# Engineering an antibody Fv against stage V sporulation protein S

The target was bacterial stage V sporulation protein S: METLKVSSKSNPNKVAGAIVGSLNKNEKLEIQAIGAGAVNQASKALAVARRFLAEEGKDLYAVPGFIEVEIDGETRTGITFRVYLTKKKAE

The starting Fv, with its heavy chain (HC) and light chain (LC) each numbered sequentially, was: VH: QITLKESGPTLVKPTQTLTLTCTFSGFSVDEISLEVSWIRQPPGKALEWLASIFVFDSKVNNPSLKSRLTVTKDTSKNQVVLTMTNMDPVDTATYYCARSFWDYFSPGDLDIWGQGTLVTVSS VL: DIQMTQSPSSLSTSVGDRVTITCRASQDINSYLAWYQQKPGKAPKLLIYAADSLQSGVASRFSGSGSGTDFTFTISSLQPEDVATYFCQQYHGFPFTFGQGTKLEIK

Structure prediction before any mutation:
């Protein structure tokens, strides 16, 4: 599964471009965020990606999880989103 | 060291199609967290964003130019290619490519630019 | 489209002076604003991102502030090498748009 890292300062529109590309190619993607700010930007990017996908009759859903990453000899806990492509639902 | 370099014609006649190539050194265009933008600057005027391309040919064009622009990646040559149709003297500008790359702690703003290439459109 | 209005359009001041440049967005762009320096014949160089964050390797005399629609770029003590055109860019939404620039000169 392709992985996409996000920072607390990441641009949601640019991250959404990568989300759409990855879902259209592979139908799945994992997003990884360390810290609350990065989780916020990842969530915003998912929302923006949904708007792009809707123009193609598509949608996504995301399943949150945890990841442990070693940074400078310290273990950090981050949040993952496992993202899956789906068809846009009628209400 | 990461560098970007624009290449292509410096003189184009009106109505012709411009093709510019942005070549990456020290970094792969195949990265998932990469955005490559084409930006132009007419002499003495403001910068204008043209298009961005993301992983797997995901792209967004400036709506004022969208029917004229095509952006593609050639991962085998580590290049991004801009094609712009129906060139006009008002399209005379310096054309830049620039990248955004983001990571856990890297924000992904346009931190690396090519030197730019001046394209003159005249008869 | 989000319009970026930058002022002043040009500025002439002395080495050591404090320089202030402003940028106004036509709608709320949160903090999705960058400041660039461009010297003649050169590509733009990113100085400030996210309205107030200093890019790595950029001198600490450069700073940015603001959110929403009103943004300020400051050089705390102007140096001779700071002669350039400065401009803002919003990246809140497509199309990304730039201010017209402020040409900075030394008296």
């Amino acid at each position: 599964m392709e992985t996409l890292k996000v920072s607390s300062k990441s641009n949601p529109n640019k991250v959404a471009g990568a989300i759409v590309g990855s879902l259209n190619k592979n139908e799945k993607l994992e997003i990884q965020a360390i810290g609350a700010g990065a989780v916020n930007q990842a969530s915003k990017a998912l929302a923006v990606a949904r708007r792009f996908l809707a123009e193609e009759g598509k949608d996504l859903y995301a399943v949150p999880g945890f990841i442990e990453v070693e940074i400078d000899g310290e273990t950090r806990t981050g949040i993952t989103f496992r993202v899956y492509l789906t068809k846009k639902k009628a209400e | 060291q990461i560098t970007l370099k624009e290449s292509g014609p410096t003189l184009v006649k009106p109505t012709q199609t411009l093709t510019l190539t942005c070549t990456f050194s020290g970094f792969s265009v195949d990265e998932i967290s990469l955005e490559v933008s084409w930006i132009r600057q007419p002499p003495g005027k403001a910068l204008e964003w043209l298009a961005s391309i993301f992983v797997f040919d995901s792209k967004v064009n400036n709506p004022s130019l969208k029917s004229r622009l095509t952006v593609t990646k050639d991962t085998s040559k580590n290049q991004v290619v801009l094609t712009m149709t129906n060139m006009d003297p008002v399209d005379t500008a310096t054309y830049y490519c620039a990248r955004s790359f983001w990571d856990y702690f890297s924000p992904g703003d346009l931190d690396i630019w090519g030197q730019g290439t001046l394209v003159t459109v005249s008869s | 489209d989000i319009q970026m209005t930058q002022s002043p359009s040009s500025l002439s001041t002395s080495v050591g002076d404090r320089v202030t440049i402003t940028c106004r967005a036509s709608q709320d762009i949160n903090s999705y604003l960058a400041w660039y320096q461009q010297k003649p014949g050169k590509a733009p160089k990113l100085l400030i991102y996210a309205a107030d964050s200093l890019q790595s390797g950029v001198a600490s005399r450069f700073s940015g502030s603001g959110s929403g629609t009103d943004f300020t770029f400051t050089i705390s003590s102007l140096q001779p090498e700071d002669v350039a055109t400065y401009f803002c860019q919003q990246y809140h939404g497509f199309p990304f748009t730039f201010g017209q620039g402020t040409k900075l000169e030394i008296k």

All structures were computer models, and all effects on binding were predicted from them rather than measured.

## The second and third heavy-chain loops

The first design changed HC phenylalanine 56 to methionine. The ring had rested against Gly21, Ser22 and Lys25 on a target helix. With this mutation, the binder ended up with worse predicted binding than the starting Fv, which remained the incumbent. Met56 reached only Lys25, and HC Val55 lost target Ala18, suggesting that a flexible chain covered the helix less well than a flat ring.

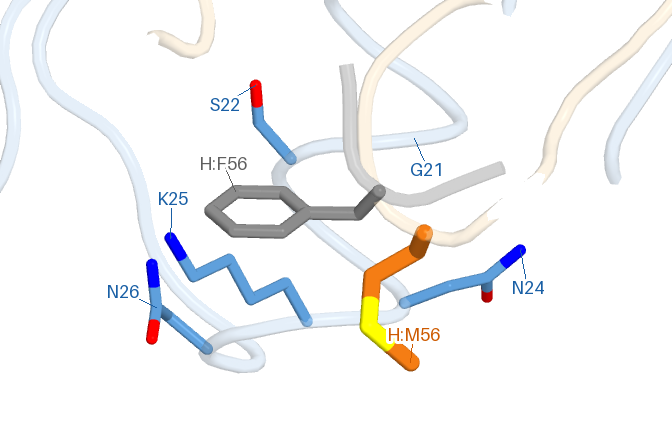
HC phenylalanine 56 (gray) to methionine (orange), with target Gly21, Ser22, Lys25 and nearby residues in blue. In every panel, a dashed line is a polar contact in that particular model; the text follows the consensus of the predictions, so the two can differ.

The next mutation was HC aspartate 103 to lysine, at a residue that had formed a salt bridge with target Lys5. Carrying it, the binder formed a far weaker modelled interaction than the incumbent did. Lys103 found no stable partner, and neighbouring HC Trp102 and Tyr104 also lost contacts. The charge reversal probably turned attraction to Lys5 into repulsion.

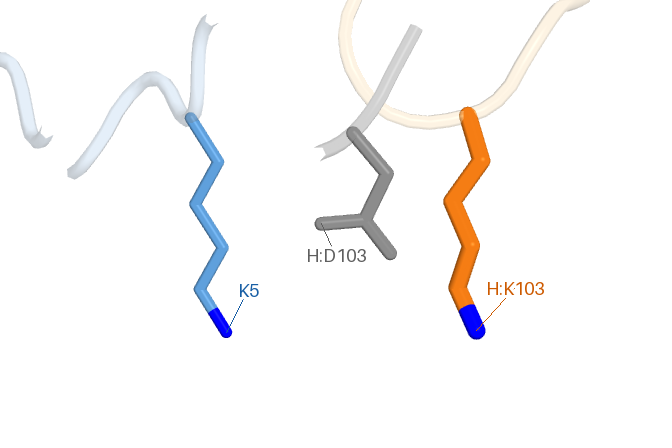
HC aspartate 103 to lysine, with target Lys5.

## The third loops of both chains

HC leucine 110 to valine was paired with LC glycine 93 to isoleucine. The original residues had only grazed target Lys14 and Asn13, respectively. By the model's reckoning, this variant was about as good a binder as the incumbent, and it was not kept. Both replacements stayed just as peripheral, which may explain the tolerance.

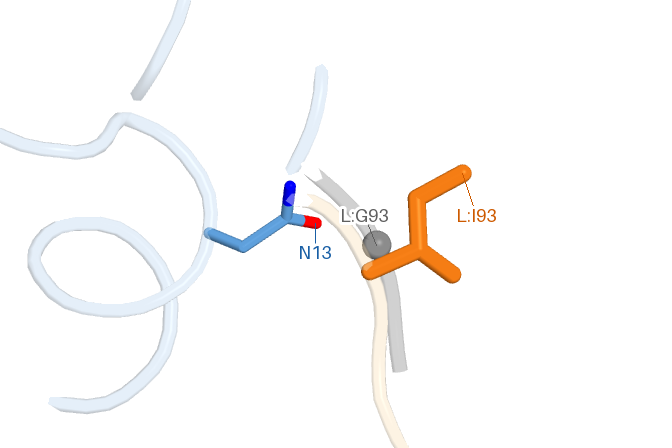
LC glycine 93 to isoleucine, with target Asn13.

Another design combined HC tyrosine 104 to phenylalanine with LC glycine 93 to aspartate. Tyr104 had lain against target Lys5, Gln32, Ile34, Val69 and Ile71 and hydrogen-bonded to Gln32, while Gly93 skimmed Asn13. This variant was expected to bind more tightly than the incumbent, and replaced it. Phe104 kept most of the packing but lost Ile71 and the hydrogen bond, and Asp93 remained marginal. The contacts did not explain the gain, and neither mutation could be credited alone.

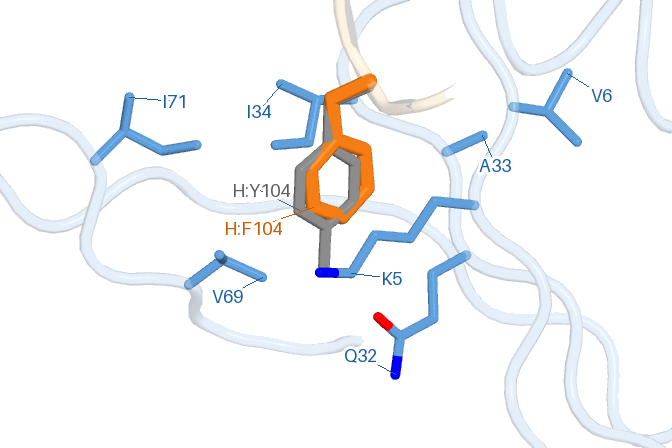
HC tyrosine 104 to phenylalanine, with target Lys5, Gln32, Ile34, Val69 and Ile71.

LC phenylalanine 96 to arginine replaced a ring that lay against target Lys14. The mutation was worth a look because it greatly impaired predicted binding. Arg96 hardly reached Lys14, and a new salt bridge from HC Asp109 to that lysine did not compensate. A lysine has a hydrocarbon stem and a positive tip, so an aromatic neighbour probably suited it better than another cation.

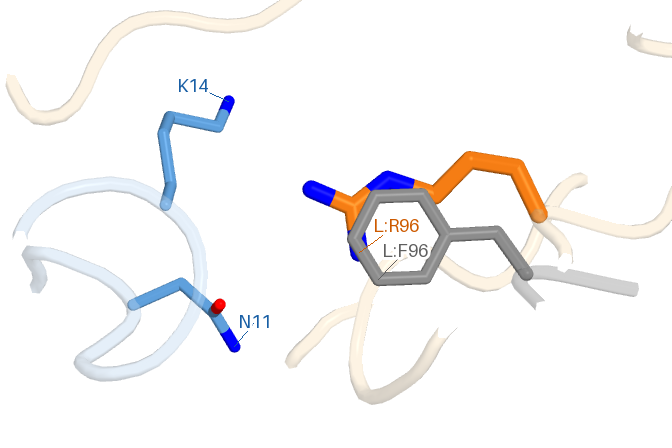
LC phenylalanine 96 to arginine, with target Asn11 and Lys14.

## The first loops and the light-chain framework

HC serine 33 to leucine altered a residue in faint contact with target Leu4 and Lys5. The binder ended up with far worse computed binding than the incumbent. The complex could not be modelled reliably, so no new contacts could be read. One possibility was that the site lacked room for leucine.

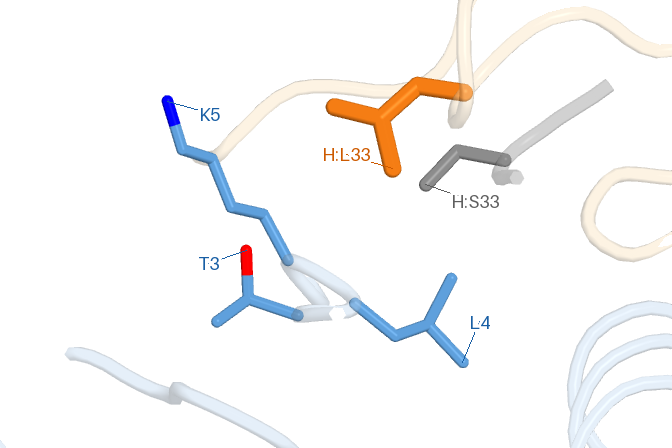
HC serine 33 to leucine, with target Thr3, Leu4 and Lys5.

LC tyrosine 32 to asparagine came with LC tyrosine 49 to phenylalanine. Tyr32 had touched target Pro12 and hydrogen-bonded to Gln41, whereas Tyr49 only brushed Lys9. Carrying both, the binder formed a predicted interaction that roughly matched the incumbent's, and neither was retained. Asn32 made no lasting contact, while Phe49 settled against Lys9. The loss and gain may have cancelled, or both may have mattered little.

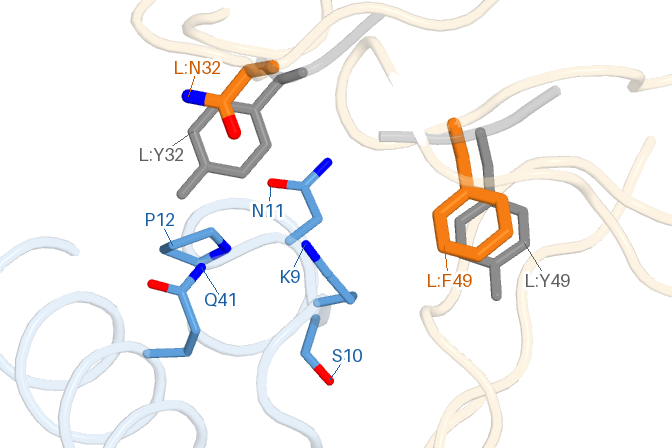
LC tyrosine 32 to asparagine and LC tyrosine 49 to phenylalanine, with target Lys9, Pro12 and Gln41.

## The target's helices and the adjoining loop

HC valine 60 to phenylalanine enlarged a residue that had no consistent contact with the target. By the model's reckoning, the variant was a stronger binder than the incumbent, and took its place. Phe60 reached target Gly17 and Phe52. The larger ring probably buried helical surface that valine was too short to cover.

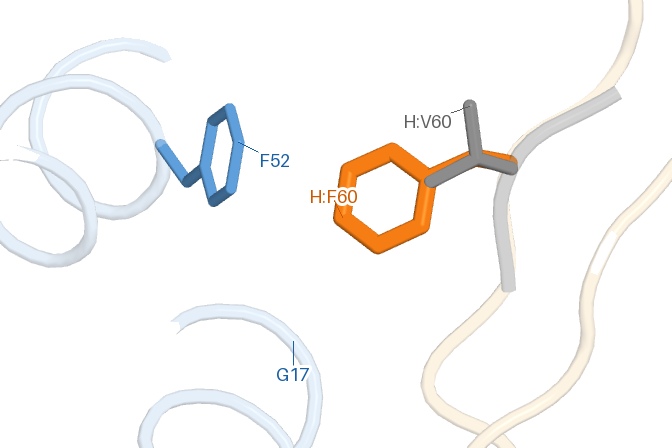
HC valine 60 to phenylalanine, with target Gly17 and Phe52.

HC phenylalanine 54 to tyrosine added a hydroxyl to a ring lying against target Lys14 and Gly17. The variant was expected to bind about as tightly as the incumbent, which stayed. Tyr54 made the same contacts, suggesting that the ring did the work and the hydroxyl added little.

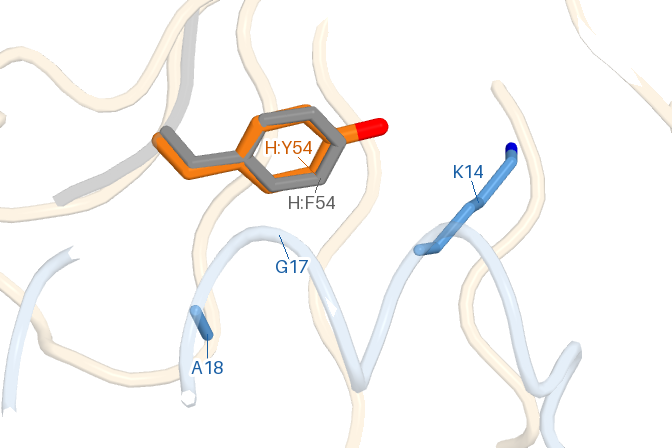
HC phenylalanine 54 to tyrosine, with target Lys14, Gly17 and Ala18.

The next design joined HC proline 107 to threonine with LC phenylalanine 94 to asparagine. Pro107 had contacted target Lys9, and Phe94 had contacted Asn13 and Phe52. The pair merited attention because it impaired computed binding. Thr107 hydrogen-bonded to target Ser7 and touched Ser10, but Asn94 disengaged and HC Phe60 lost Phe52. Lost aromatic packing or a loop loosened by removing proline could have been responsible.

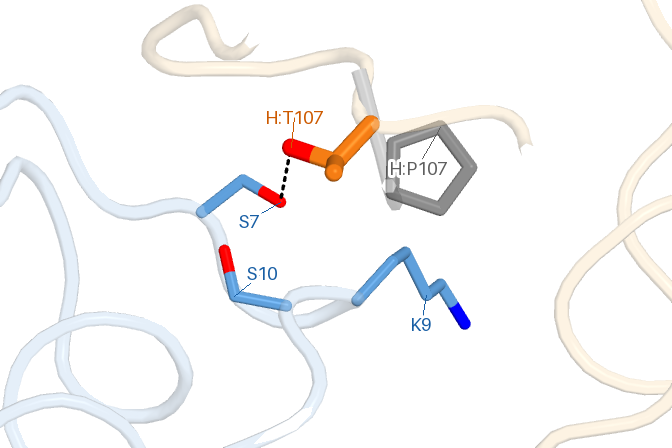
HC proline 107 to threonine, with target Ser7, Lys9 and Ser10.

HC phenylalanine 56 to histidine was combined with HC serine 58 to tyrosine. Phe56 had covered target Gly21, Ser22 and Lys25, and Ser58 had hydrogen-bonded to the Gly17 backbone. Carrying both, the binder formed a stronger modelled interaction than the incumbent, and both were carried forward. His56 kept Gly21 and Lys25 and added a hydrogen bond to target Glu2, while Tyr58 spread over Gly17, Val20, Gly21 and Phe52. Glycines leave a helix face open, which plausibly suited a broad ring, although the two contributions were not separated.

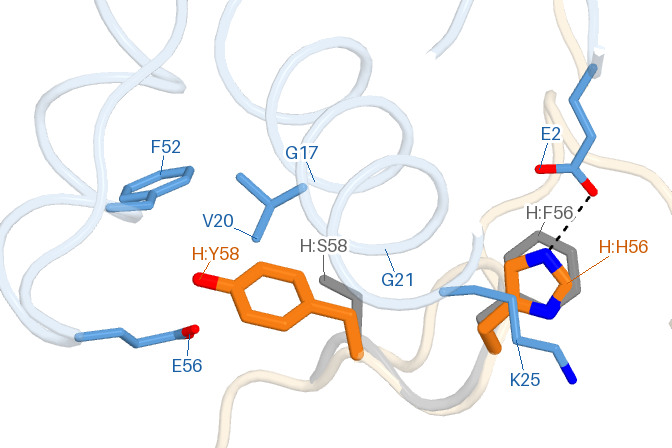
HC phenylalanine 56 to histidine and HC serine 58 to tyrosine, with target Glu2, Gly17, Val20, Gly21, Lys25 and Phe52.

HC serine 106 to leucine accompanied LC histidine 92 to asparagine. The old residues had used their backbones to hydrogen-bond to target Ser7 and Asn13, respectively. The binder ended up with about the same predicted binding as before, and the incumbent stood. Both bonds survived, presumably because they depended little on the side chains.

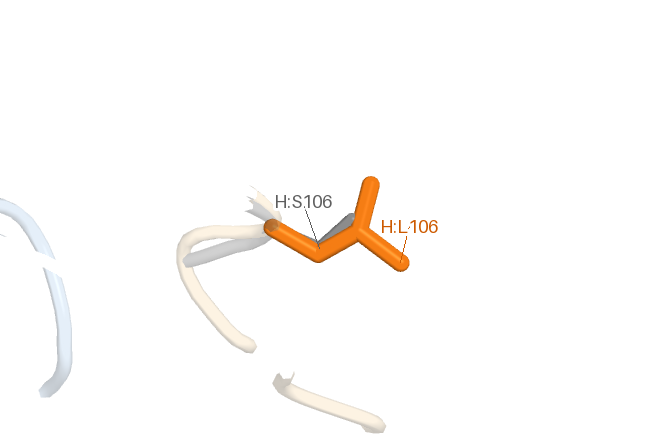
HC serine 106 to leucine, with no target residue near enough to be shown.

HC phenylalanine 54 to asparagine was tried with LC phenylalanine 94 to tyrosine. In the incumbent, Phe54 lay against target Lys14, Gly17 and Ala18, and Phe94 only grazed Asn13. By the model's reckoning, the variant was a weaker binder than the incumbent. Tyr94 leaned on Asn13, but Asn54 lost Lys14, and the hydrogen bonds from HC Trp102 and Ser106 to target Lys5 and Ser7 disappeared. Removing the ring at position 54 was a plausible cause, but Tyr94 could have contributed.

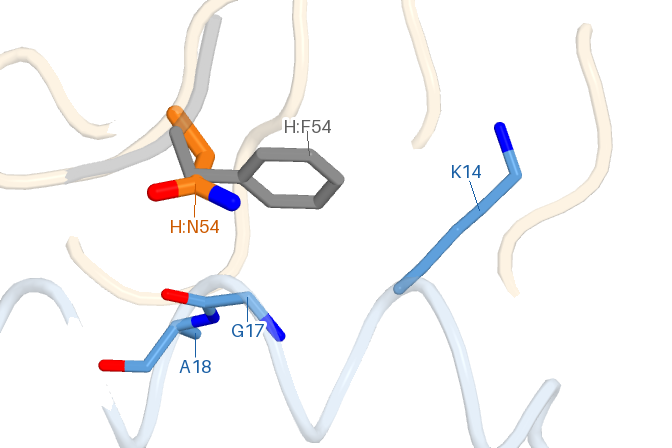
HC phenylalanine 54 to asparagine, with target Lys14, Gly17 and Ala18.

Another design paired HC histidine 56 to glutamine with LC tyrosine 91 to lysine. His56 had engaged target Glu2, Gly21 and Lys25, while Tyr91 had rested against Asn11 and Lys14. This variant was expected to bind more weakly than the incumbent. Gln56 touched Asn24 and Lys25 but lost Glu2 and Gly21. Lys91 preserved a backbone hydrogen bond to Asn11 but brought positive charge near Lys14. Either the lost rings or charge repulsion could have accounted for the decline.

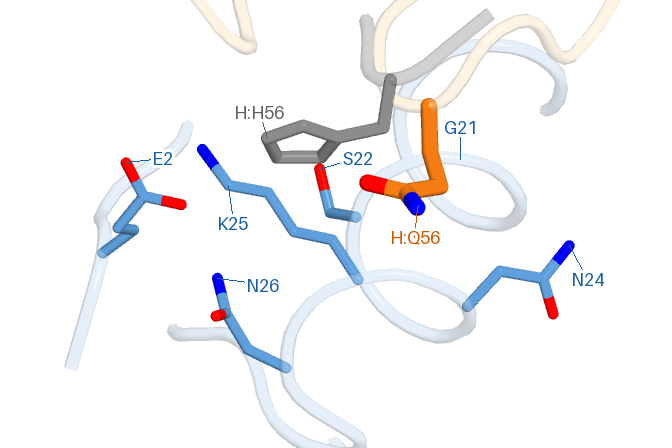
HC histidine 56 to glutamine, with target Glu2, Gly21, Asn24 and Lys25.

HC tyrosine 58 to isoleucine was combined with LC phenylalanine 94 to tyrosine. Tyr58 had spanned target Gly17, Val20, Gly21 and Phe52, and Phe94 had brushed Asn13. The pair was instructive because it greatly impaired predicted binding. Ile58 held only Val20 and Gly21, and Tyr94 scarcely met Asn13 and Lys14. Poorer helix coverage probably mattered. However, HC Trp102 and Ser106 lost their hydrogen bonds in both designs containing Tyr94, so that mutation may have shared the blame.

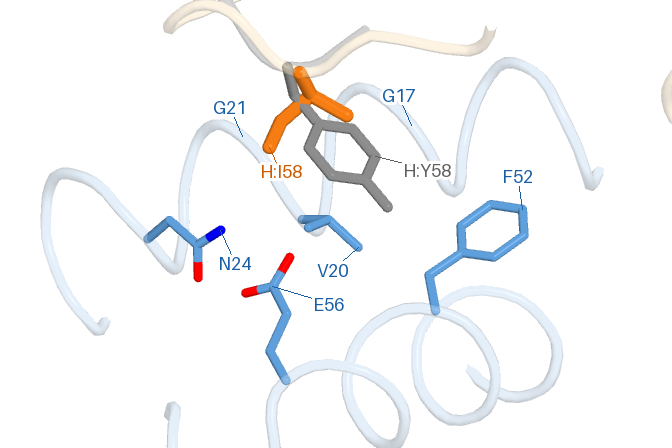
HC tyrosine 58 to isoleucine, with target Gly17, Val20, Gly21 and Phe52.

## The whole interface

The best design carried HC His56, Tyr58, Phe60 and Phe104 with LC Asp93, and was predicted to bind far better than the starting Fv.

Its sequence was: VH: QITLKESGPTLVKPTQTLTLTCTFSGFSVDEISLEVSWIRQPPGKALEWLASIFVHDYKFNNPSLKSRLTVTKDTSKNQVVLTMTNMDPVDTATYYCARSFWDFFSPGDLDIWGQGTLVTVSS VL: DIQMTQSPSSLSTSVGDRVTITCRASQDINSYLAWYQQKPGKAPKLLIYAADSLQSGVASRFSGSGSGTDFTFTISSLQPEDVATYFCQQYHDFPFTFGQGTKLEIK

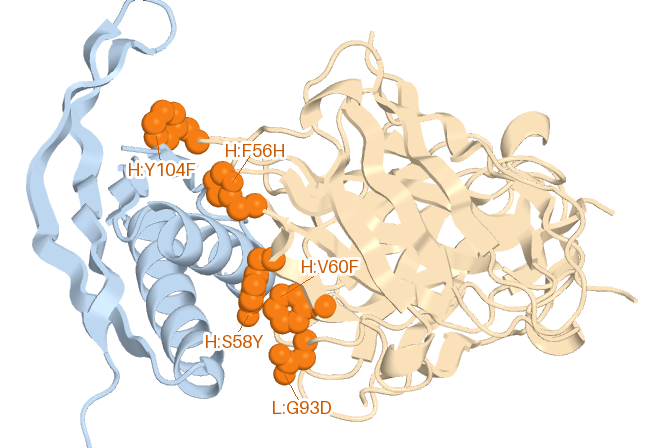
The final complex, with the target in pale blue, the binder in pale orange and the side chains that differ from the start as orange spheres.

The predictions favoured rings over the target's helical patch around Gly17, Gly21 and Phe52. Phenylalanine at HC 60 was the only gain demonstrated alone, histidine at HC 56 and tyrosine at HC 58 helped as a pair, and HC 54 accepted phenylalanine or tyrosine. Along the target's strands, the favoured design used HC Trp102, Phe104 and Phe105 for packing and kept acidic HC Asp103 beside Lys5. It surrounded target Lys14 with the negative charge of HC Glu35 and the rings of HC Phe54, HC Trp102, LC Tyr91 and LC Phe96.

The predictions argued most clearly against positive charge near target Lys5 or Lys14, leucine at HC 33, and a flexible chain in place of the ring at HC 56. On the less certain evidence of paired mutations, they also discouraged removing the rings at HC 54 and 58 or replacing HC Pro107 and LC Phe94.